The starting design was an 85-residue minibinder directed against a DUF1643 domain-containing protein from Pseudomonadota.

Target sequence: MSLFDQTGAVFSPCKKYRYLLWRDWDVTKLVLTFVMLNPSTADEVTNDPTVEHCQRRAVSGGFGRLQVVNIFALRSTDPQALYSSDDPAGPDNDATILEAVKACGVVICAWGTHGNLNGRGADVLKLLRGAGIQPHYLVLNKDGTPKHPLYVGYDVNPTPWEHP

Starting design: MPTYVISLEQFEAYLKRLKEARARLKEAEEKGEKVNKVVVNPFRAAKDKNGKPVLIMSPQEEEIDLEELTERIEELKKQLKELEQ

Here is the predicted structure of the unmutated complex.
């Protein structure tokens, strides 16, 4: 089997939103899904530093596919754009998140402190648990939000995010 | 990676990926090419402390051939039906 069979991404027609990004290199292995804050510059074929980090973590962890979804699908390199947008999540985002997390494997939440905007992180966490998905985190910030993966070493394993 | 408790939807997705692996292995064998084994993560049916059925997925991988993969898929289907009771 090929290590790097398929890459892709799903954008809104207007290109304002990126709902999903994936890299698949071994169809026989489990899937690692990250639920992060919002997309930056990565696209169908080009990784940004965050996607590169996530892919390396997936490969070293023995996974065969990386999926990236976000609590806000609005594309921006600046998180402040989320606060000024009328709809930073995007109209198709919830449905896309739910479909992605059905993959057999691990779901890691990693949206950071900005995920508190509009209560969106809590809403997505409720959405995941309502669908029967066990969410995980790498490290929790002091405010209880899950830390962005770029700031976490590869040796940190996911921890199940238990319902209080 | 530790073992994982997985949902039925995740389990169905895993079966789909295993069927794709089987199709690729079968195609290579029919062409007379060197047949590669398929690497899979084993799972088992279990019950939690309350007696509820769960699926446990092992991080430990196995190499299996086409005939063994076919048997494994049929066993997975049987276990899925039993969990639905």
């Amino acid at each position: 089997m090929s290590l790097f069979d398929q890459t892709g991404a799903v954008f809104s027609p207007c290109k304002k939103y990126r709902y999903l990004l994936w890299r698949d290199w071994d169809v026989t292995k489990l899937v690692l899904t990250f639920v992060m804050l919002n997309p930056s510059t990565a696209d169908e074929v080009t990784n940004d530093p965050t996607v590169e980090h996530c892919q390396r973590r997936a490969v070293s962890g023995g996974f065969g596919r990386l999926q990236v979804v976000n609590i806000f699908a609005l594309r921006s390199t600046d998180p402040q754009a989320l606060y000024s947008s009328d709809d930073p999540a995007g109209p198709d985002n919830d449905a896309t998140i739910l479909e992605a997390v059905k993959a057999c494997g691990v779901v890691i939440c990693a949206w950071g402190t900005h995920g508190n905007l509009n209560g969106r992180g809590a809403d997505v966490l409720k959405l995941l648990r309502g669908a029967g998905i066990q969410p995980h985190y790498l490290v929790l910030n002091k405010d209880g939000t899950p830390k962005h993966p770029l700031y976490v070493g590869y040796d940190v394993n996911p921890t199940p995010w238990e319902h209080p | 990676m530790p073992t994982y408790v997985i949902s039925l939807e995740q389990f169905e997705a895993y079966l789909k990926r295993l069927k794709e692996a089987r199709a690729r292995l079968k195609e290579a064998e029919e062409k007379g090419e060197k047949v590669n084994k398929v690497v899979v993560n084993p799972f088992r049916a279990a019950k939690d402390k309350n007696g509820k059925p769960v699926l446990i997925m092992s991080p430990q991988e196995e190499e299996i051939d086409l005939e063994e993969l076919t048997e494994r898929i049929e066993e997975l289907k049987k276990q899925l039906k039993e969990l639905e009771q």

All structures and binding effects were evaluated in silico, and none was measured.

The binder's first helix lay across the target. Its Q10 packed against target K102, A103, C104 and I133 and hydrogen-bonded to the backbone of A103 and G105. Binder R17 formed a salt bridge with target D24 and hydrogen-bonded to the backbone of D26 and V27, while binder Y14 rested on target L30 and C104. From the binder's strands, Y4 touched target V106, M57 touched L30, and V39 made a backbone hydrogen bond to T28. All mutations below were in the binder, and each mutant was built on the current lead, initially the starting design.

## N41Q

N41, a loop residue that grazed target T28 and L30, was changed to glutamine. The predicted outcome was a decline in binding. The mutant could not be placed on the target with confidence. The longer, more flexible amide may have fitted this spot poorly, but the original contacts were too slight to establish a cause.

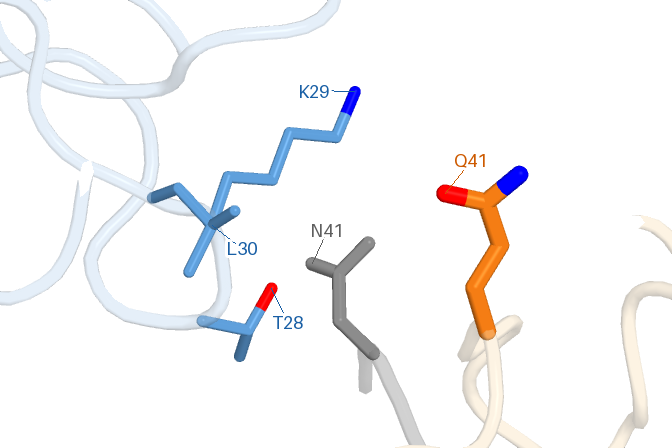
N41Q, overlaid on the earlier design's pose near target T28, K29 and L30, with the old side chain in gray, the new one in orange and target residues in blue. These views use one predicted model apiece and draw its polar contacts as dashes; the text follows the consensus of the predictions, so the two can differ.

## A13L

A13L was evaluated at a first-helix position in light contact with target K102, A103 and C104. The mutant was predicted to be a far looser binder than the current lead. No reliable pose emerged. A branched, nonpolar side chain may have crowded this stretch of target backbone while offering it no hydrogen bond.

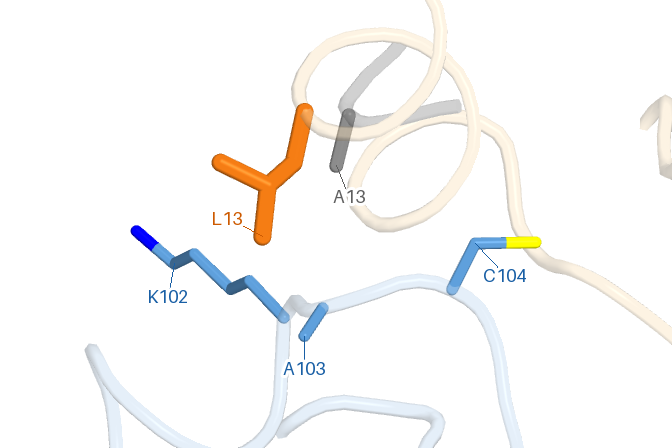
A13L, overlaid on the earlier design's pose beside target K102, A103 and C104.

## V5I/L18R/E63Q

This mutant altered V5 in the first strand, L18 in the first helix and E63 in the last strand, none of which touched the target consistently. Predicted recognition of the target was much poorer than in the current lead. The binding mode was uncertain, and the contacts did not explain the loss.

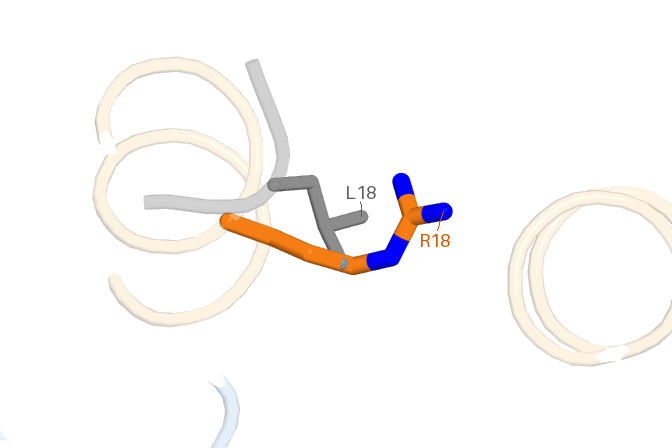
L18R, with no target residue close enough to be drawn.

## P2Q/A13N/Y14H/V39P

Four positions changed together. P2 had no steady target contact, A13 brushed target K102 to C104, Y14 packed on L30 and C104, and V39 hydrogen-bonded through its backbone to T28. The predicted outcome was an improvement in binding, and the mutant became the current lead.

N13 now hydrogen-bonded to the backbone of target K102, and Q2 grazed G61. H14 and P39 retained their predecessors' contacts. Elsewhere, binder Q10 exchanged its bond to target G105 for one to V101, binder V5 reached Q134, and binder L55 reached L30. The added bond from N13 was a plausible contributor, since a short amide suits exposed backbone, but this mutant alone could not apportion the gain.

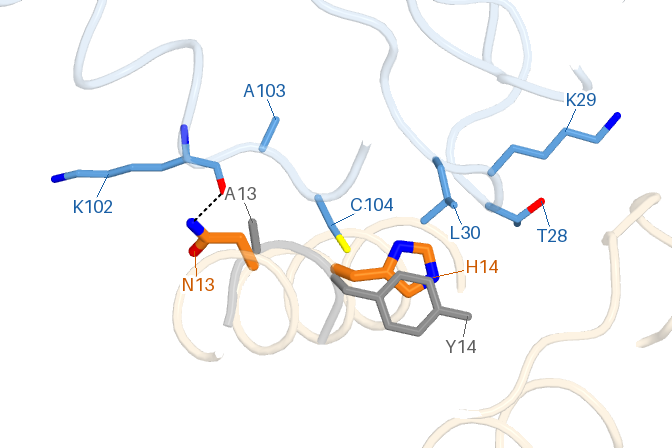
Y14H and A13N, with target T28, K29, L30, K102, A103 and C104.

## Q10A

Q10A shortened the helix residue that hydrogen-bonded to the backbone of target V101 and A103 and packed on K102, A103, C104 and I133. The result was predicted to bind far more loosely than the current lead.

A10 only skimmed target A103, C104 and G105. Binder E9 also lost a salt bridge to target K102, and N13 lost its hydrogen bond to the same residue. New packing, including that of binder Q2 and Y4 on target N157 and P158, did not compensate. Glutamine's reach and amide group probably anchored this part of the helix.

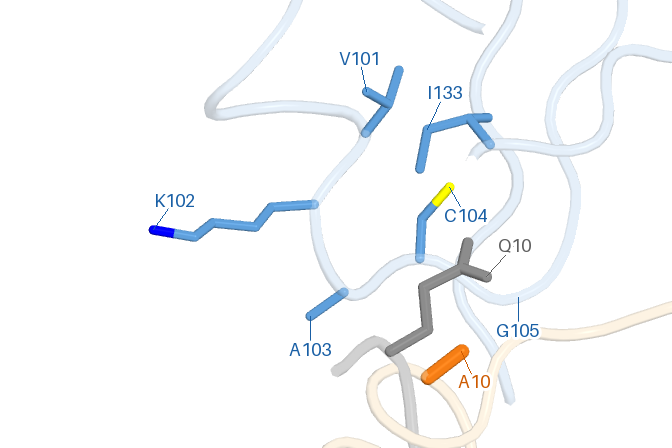
Q10A, with target V101 to G105 and I133.

## M57F

M57, in the fourth strand, packed on target L30. In the M57F mutant, predicted recognition was improved over the current lead, and the mutation was carried forward.

F57 kept the L30 contact and extended to target G62. A rigid aromatic ring probably covered the leucine and the neighboring glycine more fully than methionine had. The gain came despite binder E61 now lying near the like-charged target D26.

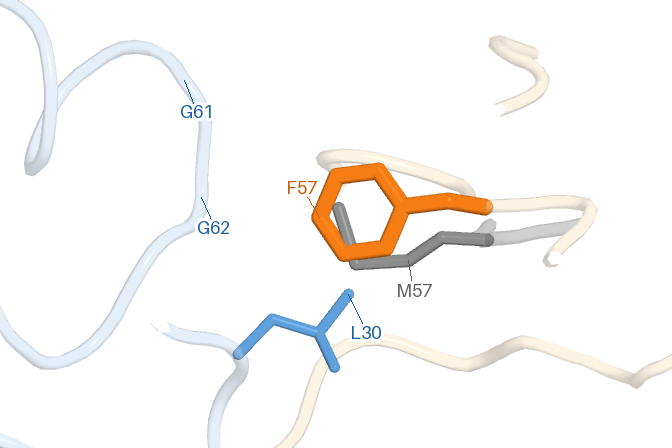
M57F, with target L30, G61 and G62.

## Q10S/V38A/K52I/F57W

These mutations replaced Q10, with its bonds to the backbone of target V101 and A103; V38, which grazed T28; K52, which had no steady contact; and F57, which lay on L30 and G62. A large decline in binding was predicted.

The complex had no dependable pose. Serine was probably too short to replace glutamine, consistent with Q10A, although the bulkier W57 and the other mutations could also have contributed.

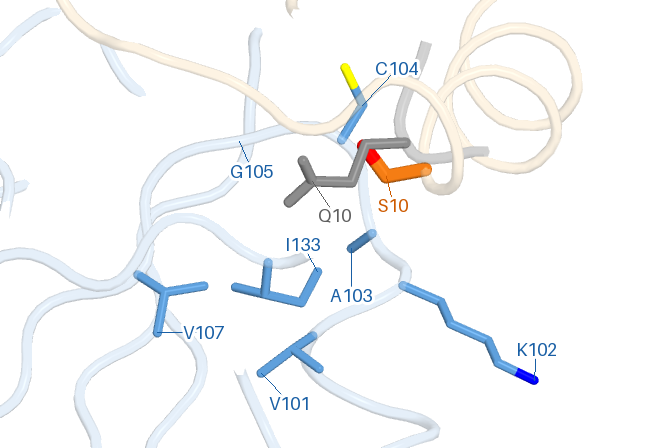
Q10S, with target V101 to G105, V107 and I133.

## P59T

P59T was tested in a binder loop, where the proline made only marginal contact with target G61. The mutant was expected to bind far less tightly than the current lead.

T59 touched G61 just as lightly. Farther away, binder Y4, V5 and L55 lost their packing on target F63, Q134 and L30, respectively, while binder A28 reached L3. Removing proline may have altered the loop and shifted the sheet in this background, but the local contact offered no explanation.

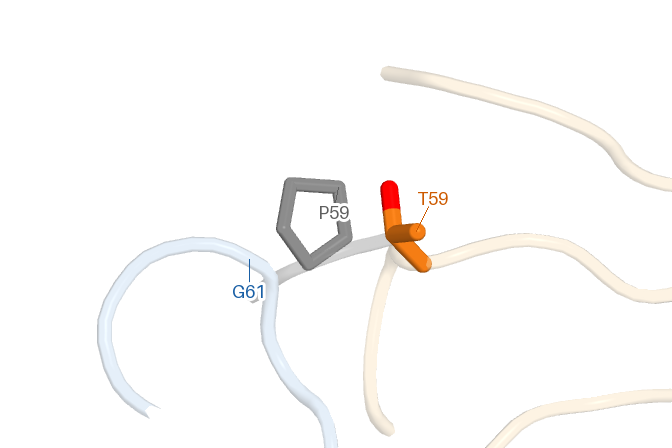
P59T, beside target G61.

## H14F/R24K/P39T/R44V

Before mutation, H14 packed on target K29, L30 and C104, and R24 on F4. P39 packed on D26 and K29 and bonded to T28, while R44 had no steady contact. In this mutant, predicted recognition fell far below that of the current lead.

F14 and K24 preserved the earlier contacts, and V44 stayed clear of the target. T39 kept the backbone bond but not the packing, and binder F57 lost target G62. Thinner coverage of these target loops may have mattered, though no single mutation could be blamed.

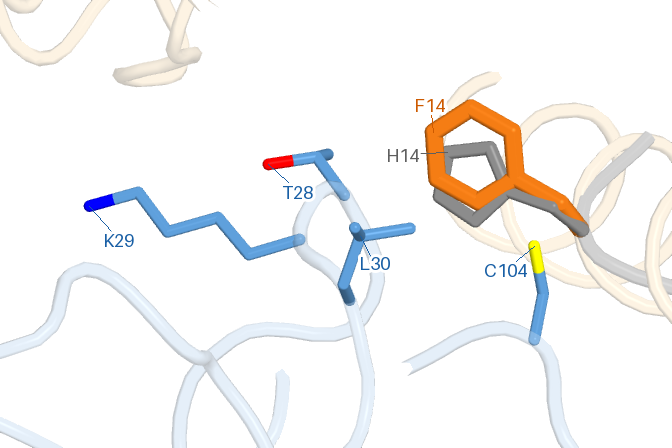
H14F, with target T28, K29, L30 and C104.

## V5Y/Q10D/E61R

V5 packed on target Q134, Q10 bonded to the backbone of V101 and A103, and E61 formed a salt bridge with K29 while lying near D26. Mutating all three gave a steep decline in predicted binding.

The mutant's placement was unresolved. Aspartate is shorter than glutamine and cannot donate hydrogen bonds to backbone carbonyls, and R61 would have put a positive charge beside target K29. Either could have hurt, and the effect of Y5 was not separable.

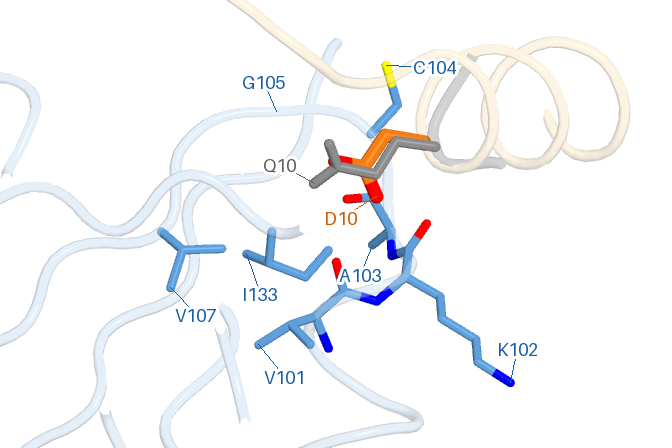
Q10D, overlaid on the earlier design's pose, with target V101 to G105, V107 and I133.

## N13A/R24K/E33K/P39T

This combination altered N13, hydrogen-bonded to target K102; R24, packed on F4; E33, without a steady contact; and P39, which engaged D26, T28 and K29. The model predicted a much looser binder than the current lead.

A13 merely brushed target K102 and A103, and T39 retained only the bond to T28. K24 still touched F4, and K33 remained off the interface. Binder Y4, I6 and H14 lost packing on target F63, C104 and L30, respectively. The missing hydrogen bond at position 13 was one possible cause among several.

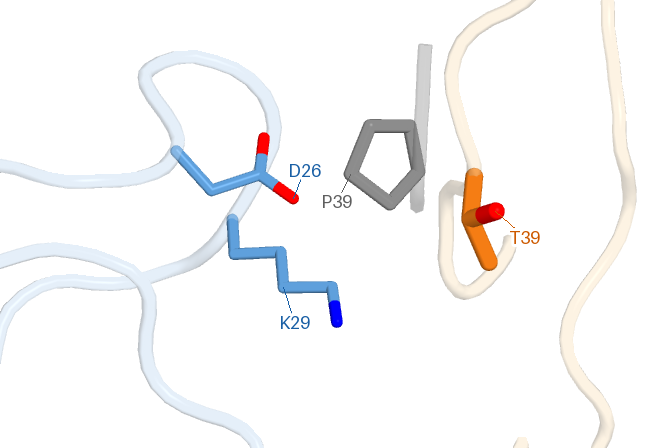
P39T, with target D26 and K29.

## N13A

Here only N13, which bonded to the backbone of target K102, was replaced. In the N13A mutant, recognition was computed to be far poorer than in the current lead.

A13 grazed target K102 and C104 without a hydrogen bond, and binder Y4 lost its packing on F63. This mutation was thus sufficient for a large predicted loss. Together with A13L, it suggested that the position needed a polar partner for the target backbone more than it needed bulk.

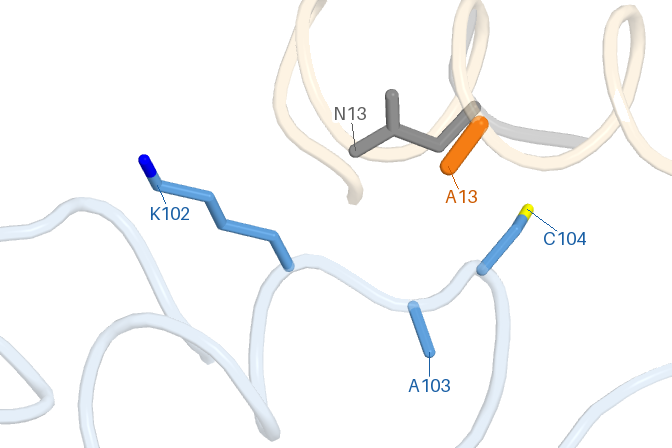
N13A, with target K102, A103 and C104.

## N41H/P59T/D65T

Three loop residues were changed: N41, which packed on target K29; P59, which grazed G61; and D65, which had no steady contact. Predicted binding improved, and this mutant became the current lead.

H41 packed on target K29 and L30 and hydrogen-bonded to the backbone of L30 and G62. T59 still grazed G61, and T65 made no steady contact. Binder Q2 and Y4 gained target N157 and P158, and binder I6 shifted from C104 to G105. The contact of binder V5 with target Q134 and the salt bridge from binder E9 to K102 were lost.

A rigid imidazole may have bridged the two target loops in a way that the flexible glutamine of N41Q could not. Because P59T alone had been strongly unfavorable, H41 was the likeliest source of the gain, although it was never tested in isolation.

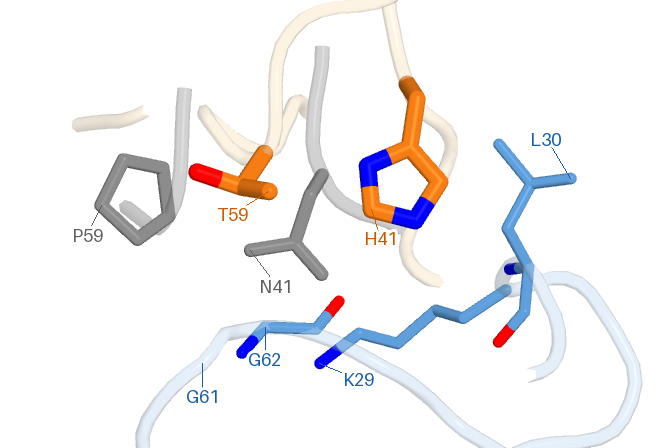
N41H and P59T, with target K29, L30, G61 and G62.

## E20L

E20L was evaluated in the first helix, where the glutamate packed on target F4. The mutant was predicted to be a far weaker binder than the current lead.

L20 left F4 and only brushed target V27. Binder R17 lost its hydrogen bond to V27, and H41 lost both its bond to L30 and its packing there. The branched side chain may have disturbed the seating of the target's D26 to L30 loop, even though a nonpolar residue might seem suited to a nearby phenylalanine.

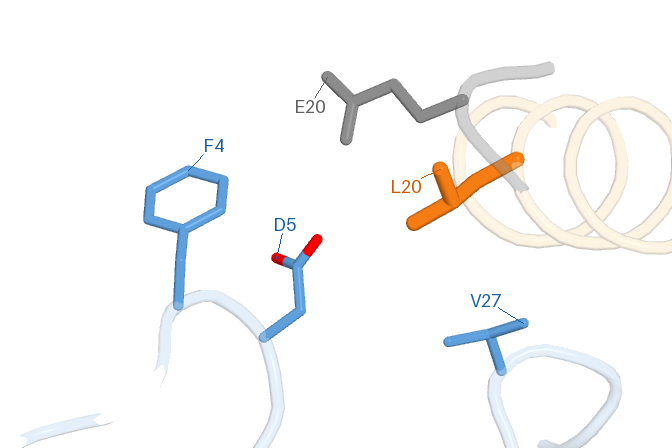
E20L, with target F4, D5 and V27.

## I6S/N13E/P39M

I6 packed on target G105, N13 bonded to K102 and packed on A103, and P39 bonded to T28 and packed on K29. With all three replaced, predicted recognition was far below that of the current lead.

No convincing pose was obtained. Glutamate cannot donate a hydrogen bond to a backbone carbonyl, which fitted the other results at position 13. The smaller S6 and the more flexible M39 could equally have played a part.

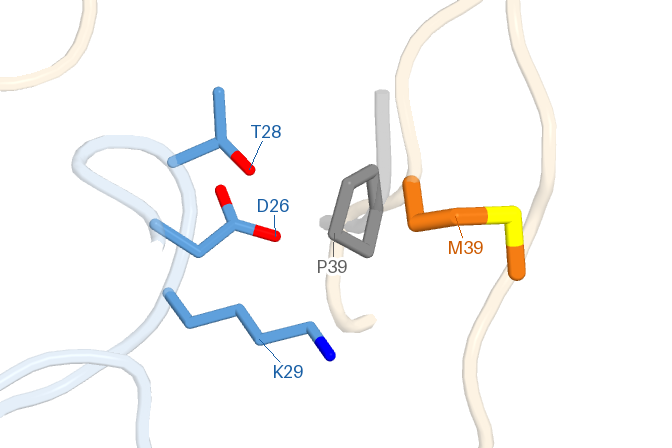
P39M, with target D26, T28 and K29.

## Overall design and interface preferences

The best design was the N41H/P59T/D65T mutant, which also carried P2Q/A13N/Y14H/V39P and M57F. It was predicted to bind far better than the starting design, and its interface was modelled with confidence.

Final design: MQTYVISLEQFENHLKRLKEARARLKEAEEKGEKVNKVPVHPFRAAKDKNGKPVLIFSTQEEEITLEELTERIEELKKQLKELEQ

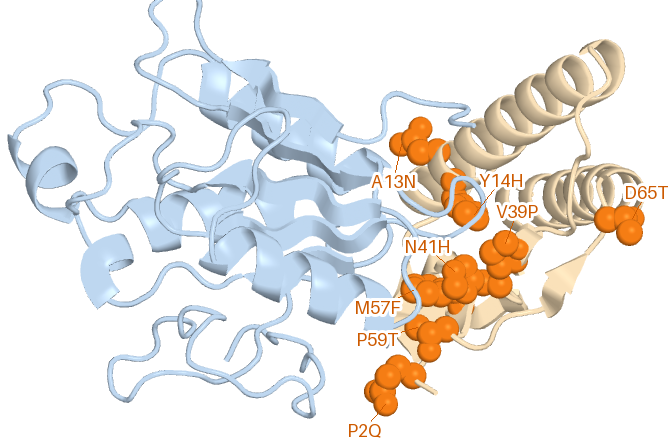
The final complex, with the target in pale blue, the binder in pale orange and the side chains that differ from the start as orange spheres.

The predictions favored neutral amides facing the target backbone from V101 to G105. In the final design, binder Q10 bonded to C104 and packed on K102 and I133, while N13 bonded to K102. Alanine at either position was strongly unfavorable, and these were the clearest requirements.

Around target L30, the predictions favored rings. Binder F57, supported by a single mutation, finally packed on L30, F63 and V106. Binder H41 linked the backbones of L30 and G62, and H14 and P39 lay on L30 and K29, although these three were only introduced in combinations. Binder R17, paired with target D24 and the following loop, and Y4, on target F63, V106, H136 and P158, also carried the interface but were never varied. The predictions further favored keeping glutamate at binder position 20, against target F4.

The mutations to avoid, by prediction, were alanine at binder positions 10 and 13, leucine at 13 and 20, glutamine at 41, and threonine at 59 without its accompanying mutations. Serine or aspartate at 10 and glutamate at 13 were also suspect, though they were tested only alongside other changes.